# Reshaping a nanobody against the Tsx channel

Our target is the ion channel protein Tsx: MSRYAPTALAAATLAVATFSSTAQAEGPQWSFANASVNYLDWSSGTEARTANNAAKSDFYYLELEGGAGYSWGEFYGFFDIENPGHDHFDEDSNGQDNFRTAGKVTSHLYLGDTPFSVYLHVYDFRDYGYNSREQDQILGFGYRHTFDNGLWVKPFIGAARVQSDGYTGMNGAMLGWVAGYDFKAFDQSFSLTNWHEQTFERDDDYLEQNYVGDKAGSIGTNGAVALWWHPHPAITTGVQYRYSDNKLGTPNQYQNAMIYSLKFNFL

Our starting binder is a nanobody: QVQLQESGGGLVQAGGSLRLSCAASGSLFRILTMGWYRQAPGKQREFVAISTIGFADYAGSVKGRFTISRDNAKNTVYLQMNSLEPEDTAVYYCNVYLGGDHYWGQGTQVTVSA

Numbering runs sequentially along each chain, without an antibody scheme. The site spans several target strands and neighboring loops. At the start, the binder's CDR1 lies near target Asp182 and His230, CDR2 reaches Gln29, Trp152 and Lys154, and CDR3 meets Asn149 and Lys184.

The structures and outcomes here are plausible estimates from computation, and nothing has been measured. We compare each mutant with the template, the best design so far.

## 1. A56S

We begin in CDR2, where the binder's Ala56 rests against target Gln29. Serine here is predicted to bind much worse. No reliable pose emerges, so we can only guess that this spot has little tolerance for a hydroxyl.

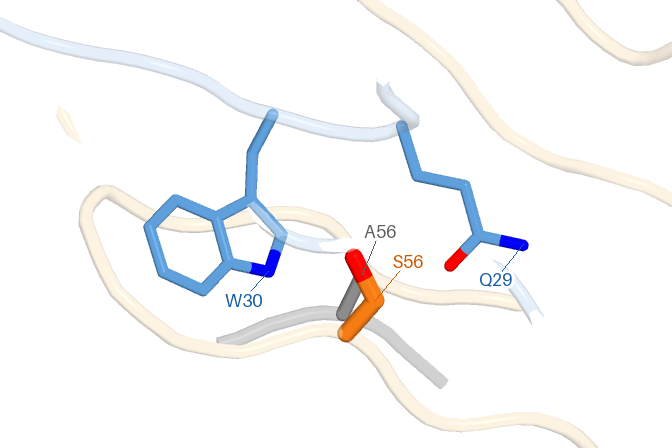
A56S beside target Gln29 and Trp30, with the old side chain gray, the new one orange and target residues blue. Each close-up shows one of several predicted models, with close polar atoms joined by dashes; some don't hold up in repeat predictions, and the text doesn't count them.

## 2. L98D and G99F

In CDR3, Leu98 lies on target Phe183 and Lys184, while Gly99 grazes Tyr181 through Phe183. The pair is predicted to be harmless but brings no gain, so the template stays. Asp98 makes no lasting contact, while Phe99 covers target Phe183, Lys184 and Gln188. One residue may simply take over the other's job.

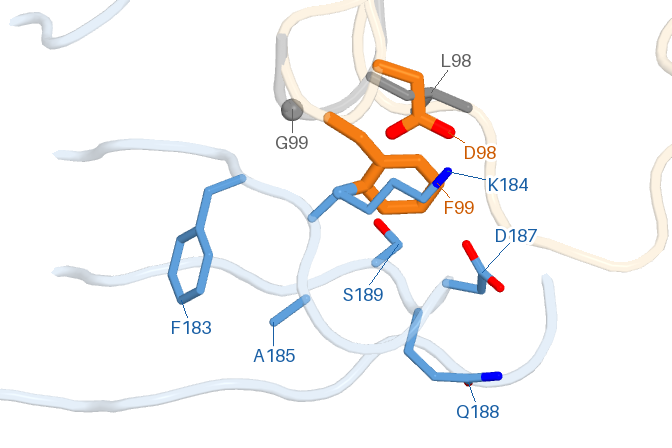
L98D and G99F near target Phe183, Lys184 and Gln188, with the old binder laid onto the new pose.

## 3. T52Y and I53A

Back in CDR2, Thr52 hydrogen-bonds to target Asp182, and Ile53 leans on target Phe32. Changing both is expected to hurt. Tyr52 and Ala53 only brush the target, giving up a hydrogen bond and a hydrophobic contact. Either loss could be responsible.

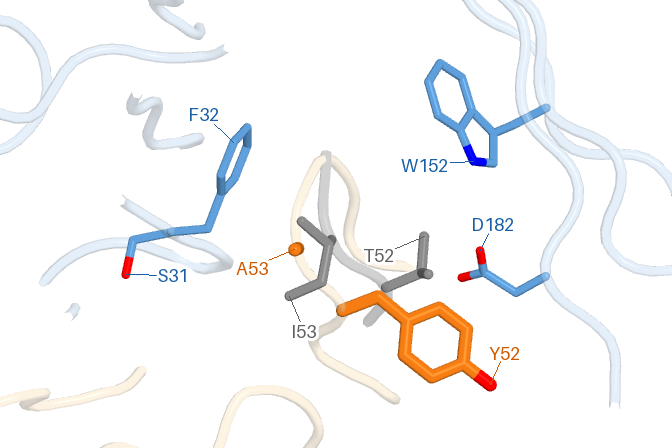
T52Y and I53A with target Phe32, Trp152 and Asp182.

## 4. G54L and L98E

The backbone of binder Gly54 hydrogen-bonds to target Lys154, and Leu98 sits on target Phe183 and Lys184. This mutant is predicted to destabilize the complex severely, and its placement is uncertain. Position 98 has already accepted an acid in another pairing, so crowding from Leu54 is the likelier cause, though it is not tested alone.

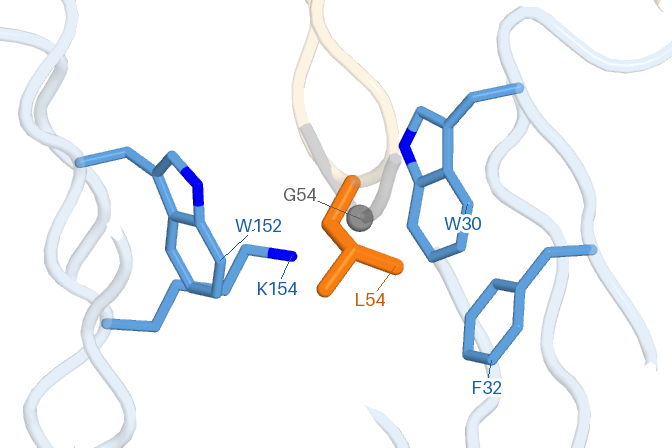
G54L among target Trp30, Phe32, Trp152 and Lys154.

## 5. R30K and L32I

Now to CDR1. Arg30 touches target Pro233 and hydrogen-bonds to Asn265 and, through its backbone, Ser189. Leu32 rests on target Asp182 and His230. Predicted binding is about the same, and we keep the template. Lys30 loses those bonds but lies against His230 and Pro233, while Ile32 keeps leucine's partners. Arginine's bonds seem dispensable.

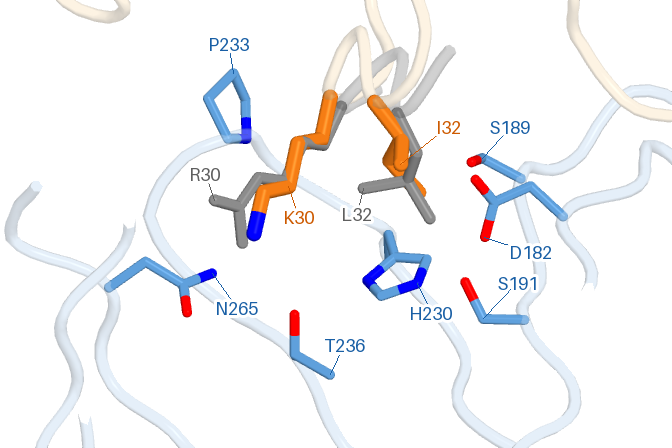
R30K and L32I near target Asp182, Ser189, His230, Pro233 and Asn265.

## 6. F55D

The binder's Phe55, in CDR2, spreads over target Arg144, His145, Thr146, Trp152 and Lys154. Aspartate is expected to hurt badly, leaving no trustworthy pose. Despite the positive charges nearby, a short acid probably cannot replace a ring that covers tryptophan and the hydrocarbon stems of arginine and lysine.

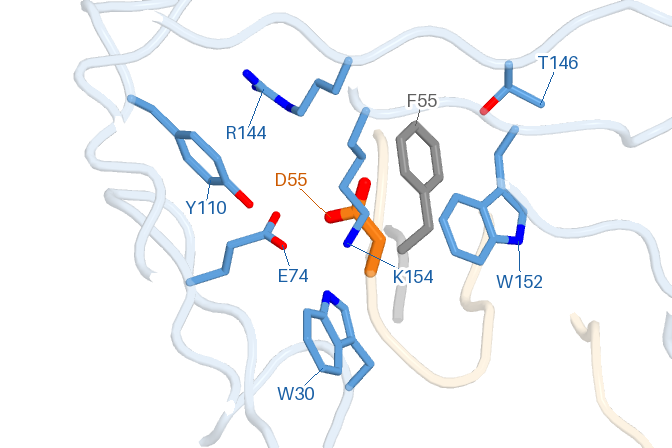
F55D near target Arg144, Trp152 and Lys154, with the mutant laid onto the earlier design's pose.

## 7. F55W

Here the same phenylalanine, on its patch from target Arg144 to Lys154, becomes a larger aromatic. The mutant is predicted to bind far worse and cannot be placed with confidence. Aromatic character is apparently not enough, and size and shape probably matter too.

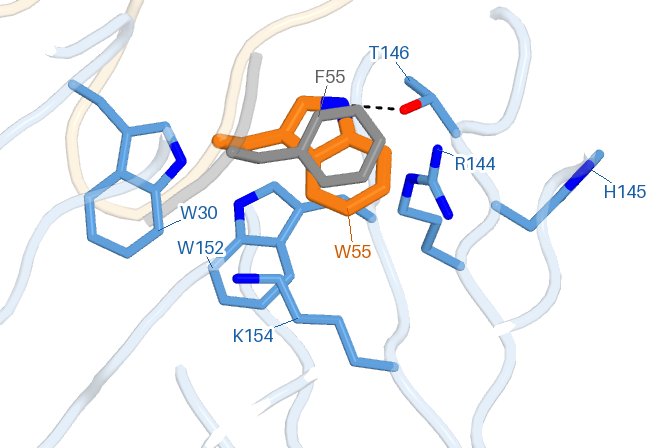
F55W with target Arg144, His145, Thr146, Trp152 and Lys154.

## 8. S51A and T52E

In CDR2, Ser51 hydrogen-bonds to the backbone of target Gln29, and Thr52 to target Asp182. Together, the changes are predicted to be harmful. Ala51 has no hydroxyl to offer, and Glu52 brings a negative charge close to Asp182. Lost bonds and repulsion may both contribute.

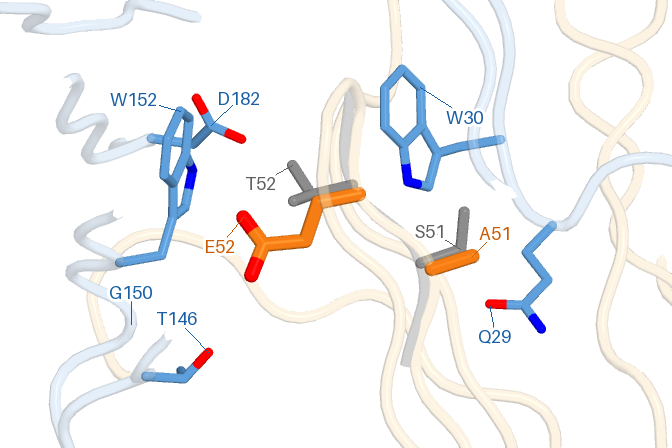
S51A and T52E near target Gln29, Trp30 and Asp182.

## 9. L32F and S51Y

Two aromatics replace binder Leu32, which touches target Asp182 and His230, and Ser51, which bonds to the target's Gln29 backbone. We see a large predicted destabilization, with no dependable pose. Either ring may be too bulky for its place.

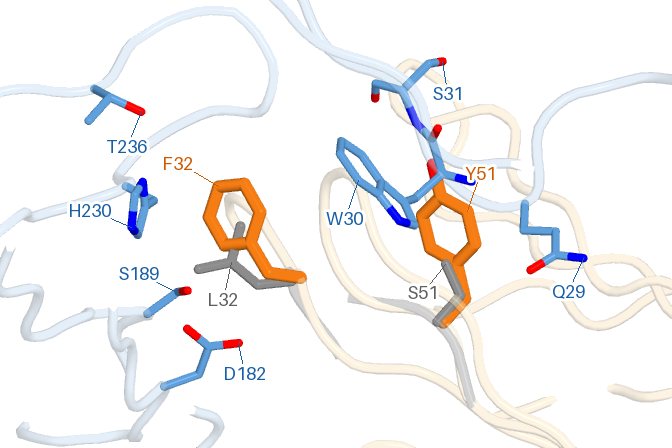
L32F and S51Y near target Gln29, Asp182 and His230, with the mutant laid onto the earlier design's pose.

## 10. S51Q and Y97N

Ser51 and its bond to target Gln29 are in play again, along with Tyr97 in CDR3, which lies on target Asn149 and Gly150 and bonds to the Asn149 backbone. The mutant is predicted to bind worse. Yet Gln51 keeps the bond and adds contact with target Trp30, while binder Asn97 and Gly100 bond to the backbones of target Asp148 and Asn149, respectively. These contacts do not explain the decline.

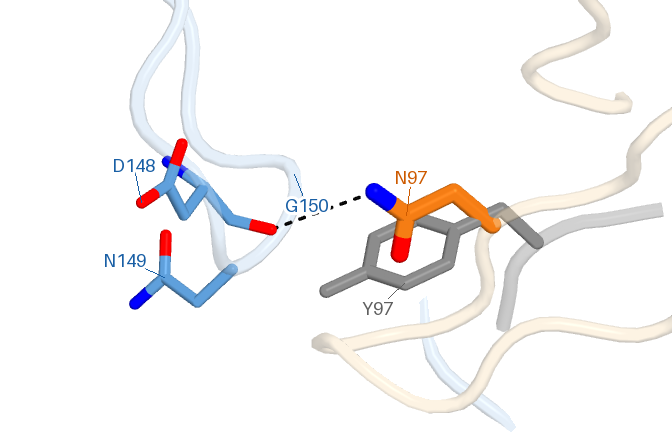
Y97N beside target Asp148, Asn149 and Gly150.

## 11. L32D and G99A

Binder Leu32 sits against target Asp182 and His230, and Gly99 skims Tyr181 through Phe183. The changes are expected neither to help nor to hurt, so the template stands. Asp32 puts like charges together at Asp182, but Ala99 reaches target Lys184 and binder Arg30 gains a bond to target Thr236. Those gains may offset the repulsion.

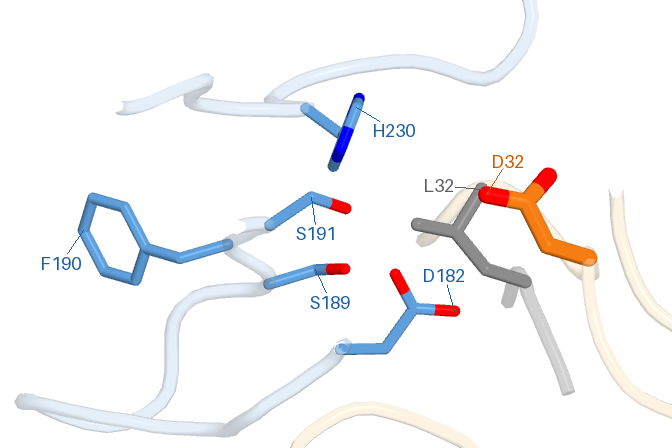
L32D near target Asp182, Ser189 and His230.

## 12. Y97G

This change removes the side chain of binder Tyr97, which touches target Asn149 and Gly150 and bonds to the Asn149 backbone. It is predicted to stabilize the complex greatly, and becomes our template. Gly97 has no steady partner, while binder Arg30 now rests on target His230. Contacts alone hardly account for so large a gain. Perhaps less bulk or more flexibility lets the nanobody settle.

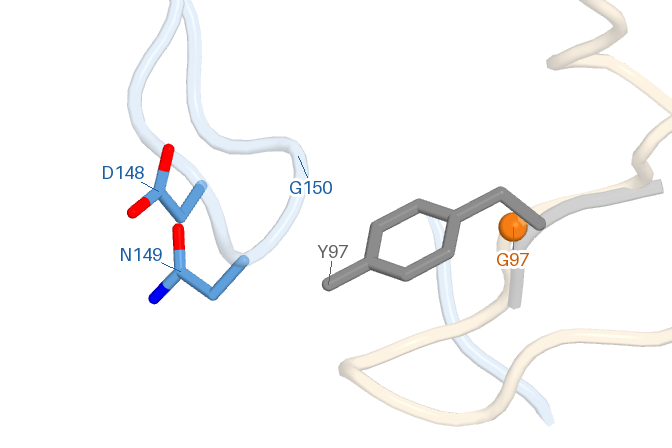
Y97G beside target Asp148, Asn149 and Gly150.

## 13. L28S and G99A

In this template, CDR1's Leu28 has no consistent target contact, and Gly99 just grazes target Asp182 and Phe183. The pair is expected to help, and we carry both forward. Ser28 brushes target Pro231 through Pro233, and Ala99 nestles against Tyr181 and Phe183. Binder Arg30 also gains a backbone-to-backbone bond with target His230, and binder Asp57 bonds to target Thr146. The fit seems closer, though neither change can claim the credit alone.

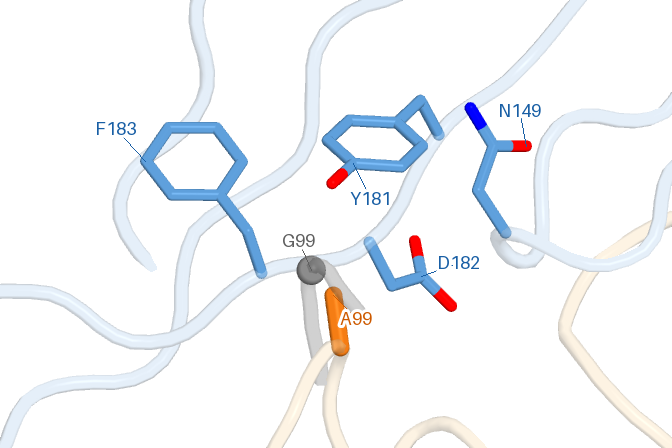
G99A near target Tyr181, Asp182 and Phe183.

## 14. F29L and F55L

Binder Phe29 now lies on target Ser189, and Phe55 still covers the patch from Arg144 to Lys154. Two leucines are predicted to destabilize the complex, so we retain both rings. Leu29 makes only glancing contacts, and Leu55 keeps just target Trp152 and Lys154. Binder Ala99 picks up target Lys184, but Leu98 loses it, and Arg30 loses its backbone bond to target His230. Reduced coverage at 55 fits the earlier mutants, although position 29 may share the blame.

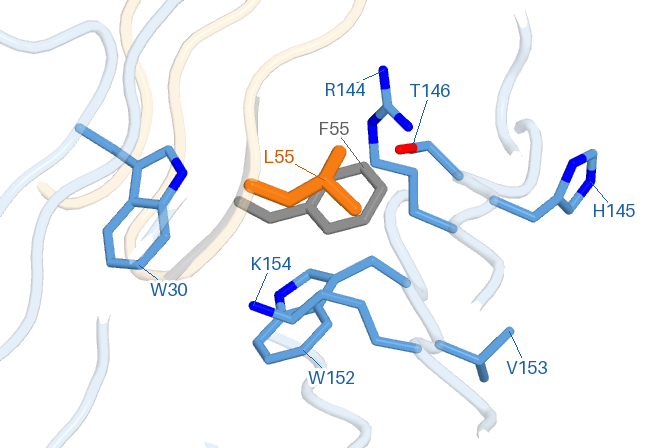
F55L with target Arg144, His145, Thr146, Trp152 and Lys154.

## 15. R30T and L98A

Binder Arg30 shares a backbone bond with target His230 and touches His230, Pro233 and Asn265, while Leu98 rests on target Lys184. This mutant is predicted to bind better and becomes the template. Thr30 bonds to the backbones of target His230 and His232 and, through its own backbone, to Ser189. Ala98 touches target Phe183 and Lys184. Binder Ser28 gains a bond to target Asp187, while Phe29 moves from target Ser189 to Lys184. A short hydroxyl side chain plausibly suits this loop, but Ala98 may contribute as well.

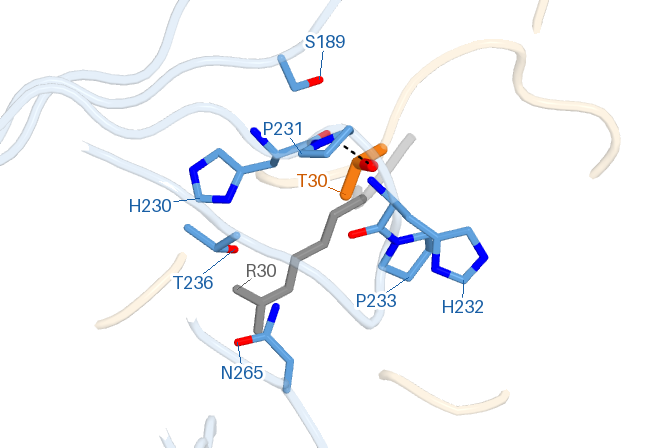
R30T among target Ser189, His230, His232 and Pro233.

## What Tsx wants from a binder

The best design carries L28S, R30T, Y97G, L98A and G99A, and is predicted to bind far better than the start, with a confidently modelled interface: QVQLQESGGGLVQAGGSLRLSCAASGSSFTILTMGWYRQAPGKQREFVAISTIGFADYAGSVKGRFTISRDNAKNTVYLQMNSLEPEDTAVYYCNVGAAGDHYWGQGTQVTVSA

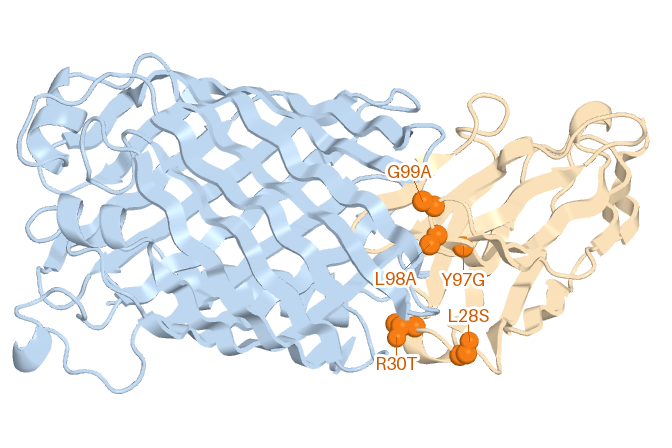
The final complex, with the target pale blue, the binder pale orange and the changed side chains as orange spheres.

The predictions favor keeping CDR2 intact. Phe55 covers the target patch around Trp152, and the tight fit appears to need Ala56 and probably Gly54. Mutants that also suggest restraint, though only in pairs, point to keeping Ser51 and Thr52 for hydrogen bonds to target Gln29 and Asp182, and Ile53 against Phe32.

In CDR1, they favor small hydroxyl residues at 28 and 30, facing target Asp187 and the His230 loop, with Phe29 retained. Position 32 looks more tolerant. In CDR3, they favor glycine at 97, the only gain traced to a single change, and alanines at 98 and 99 against target Tyr181 through Lys184.

Avoid added bulk in CDR2, an acid at 52, and aspartate or tryptophan at 55. Against this surface, the modelled gains come mostly from small side chains that let the backbones meet.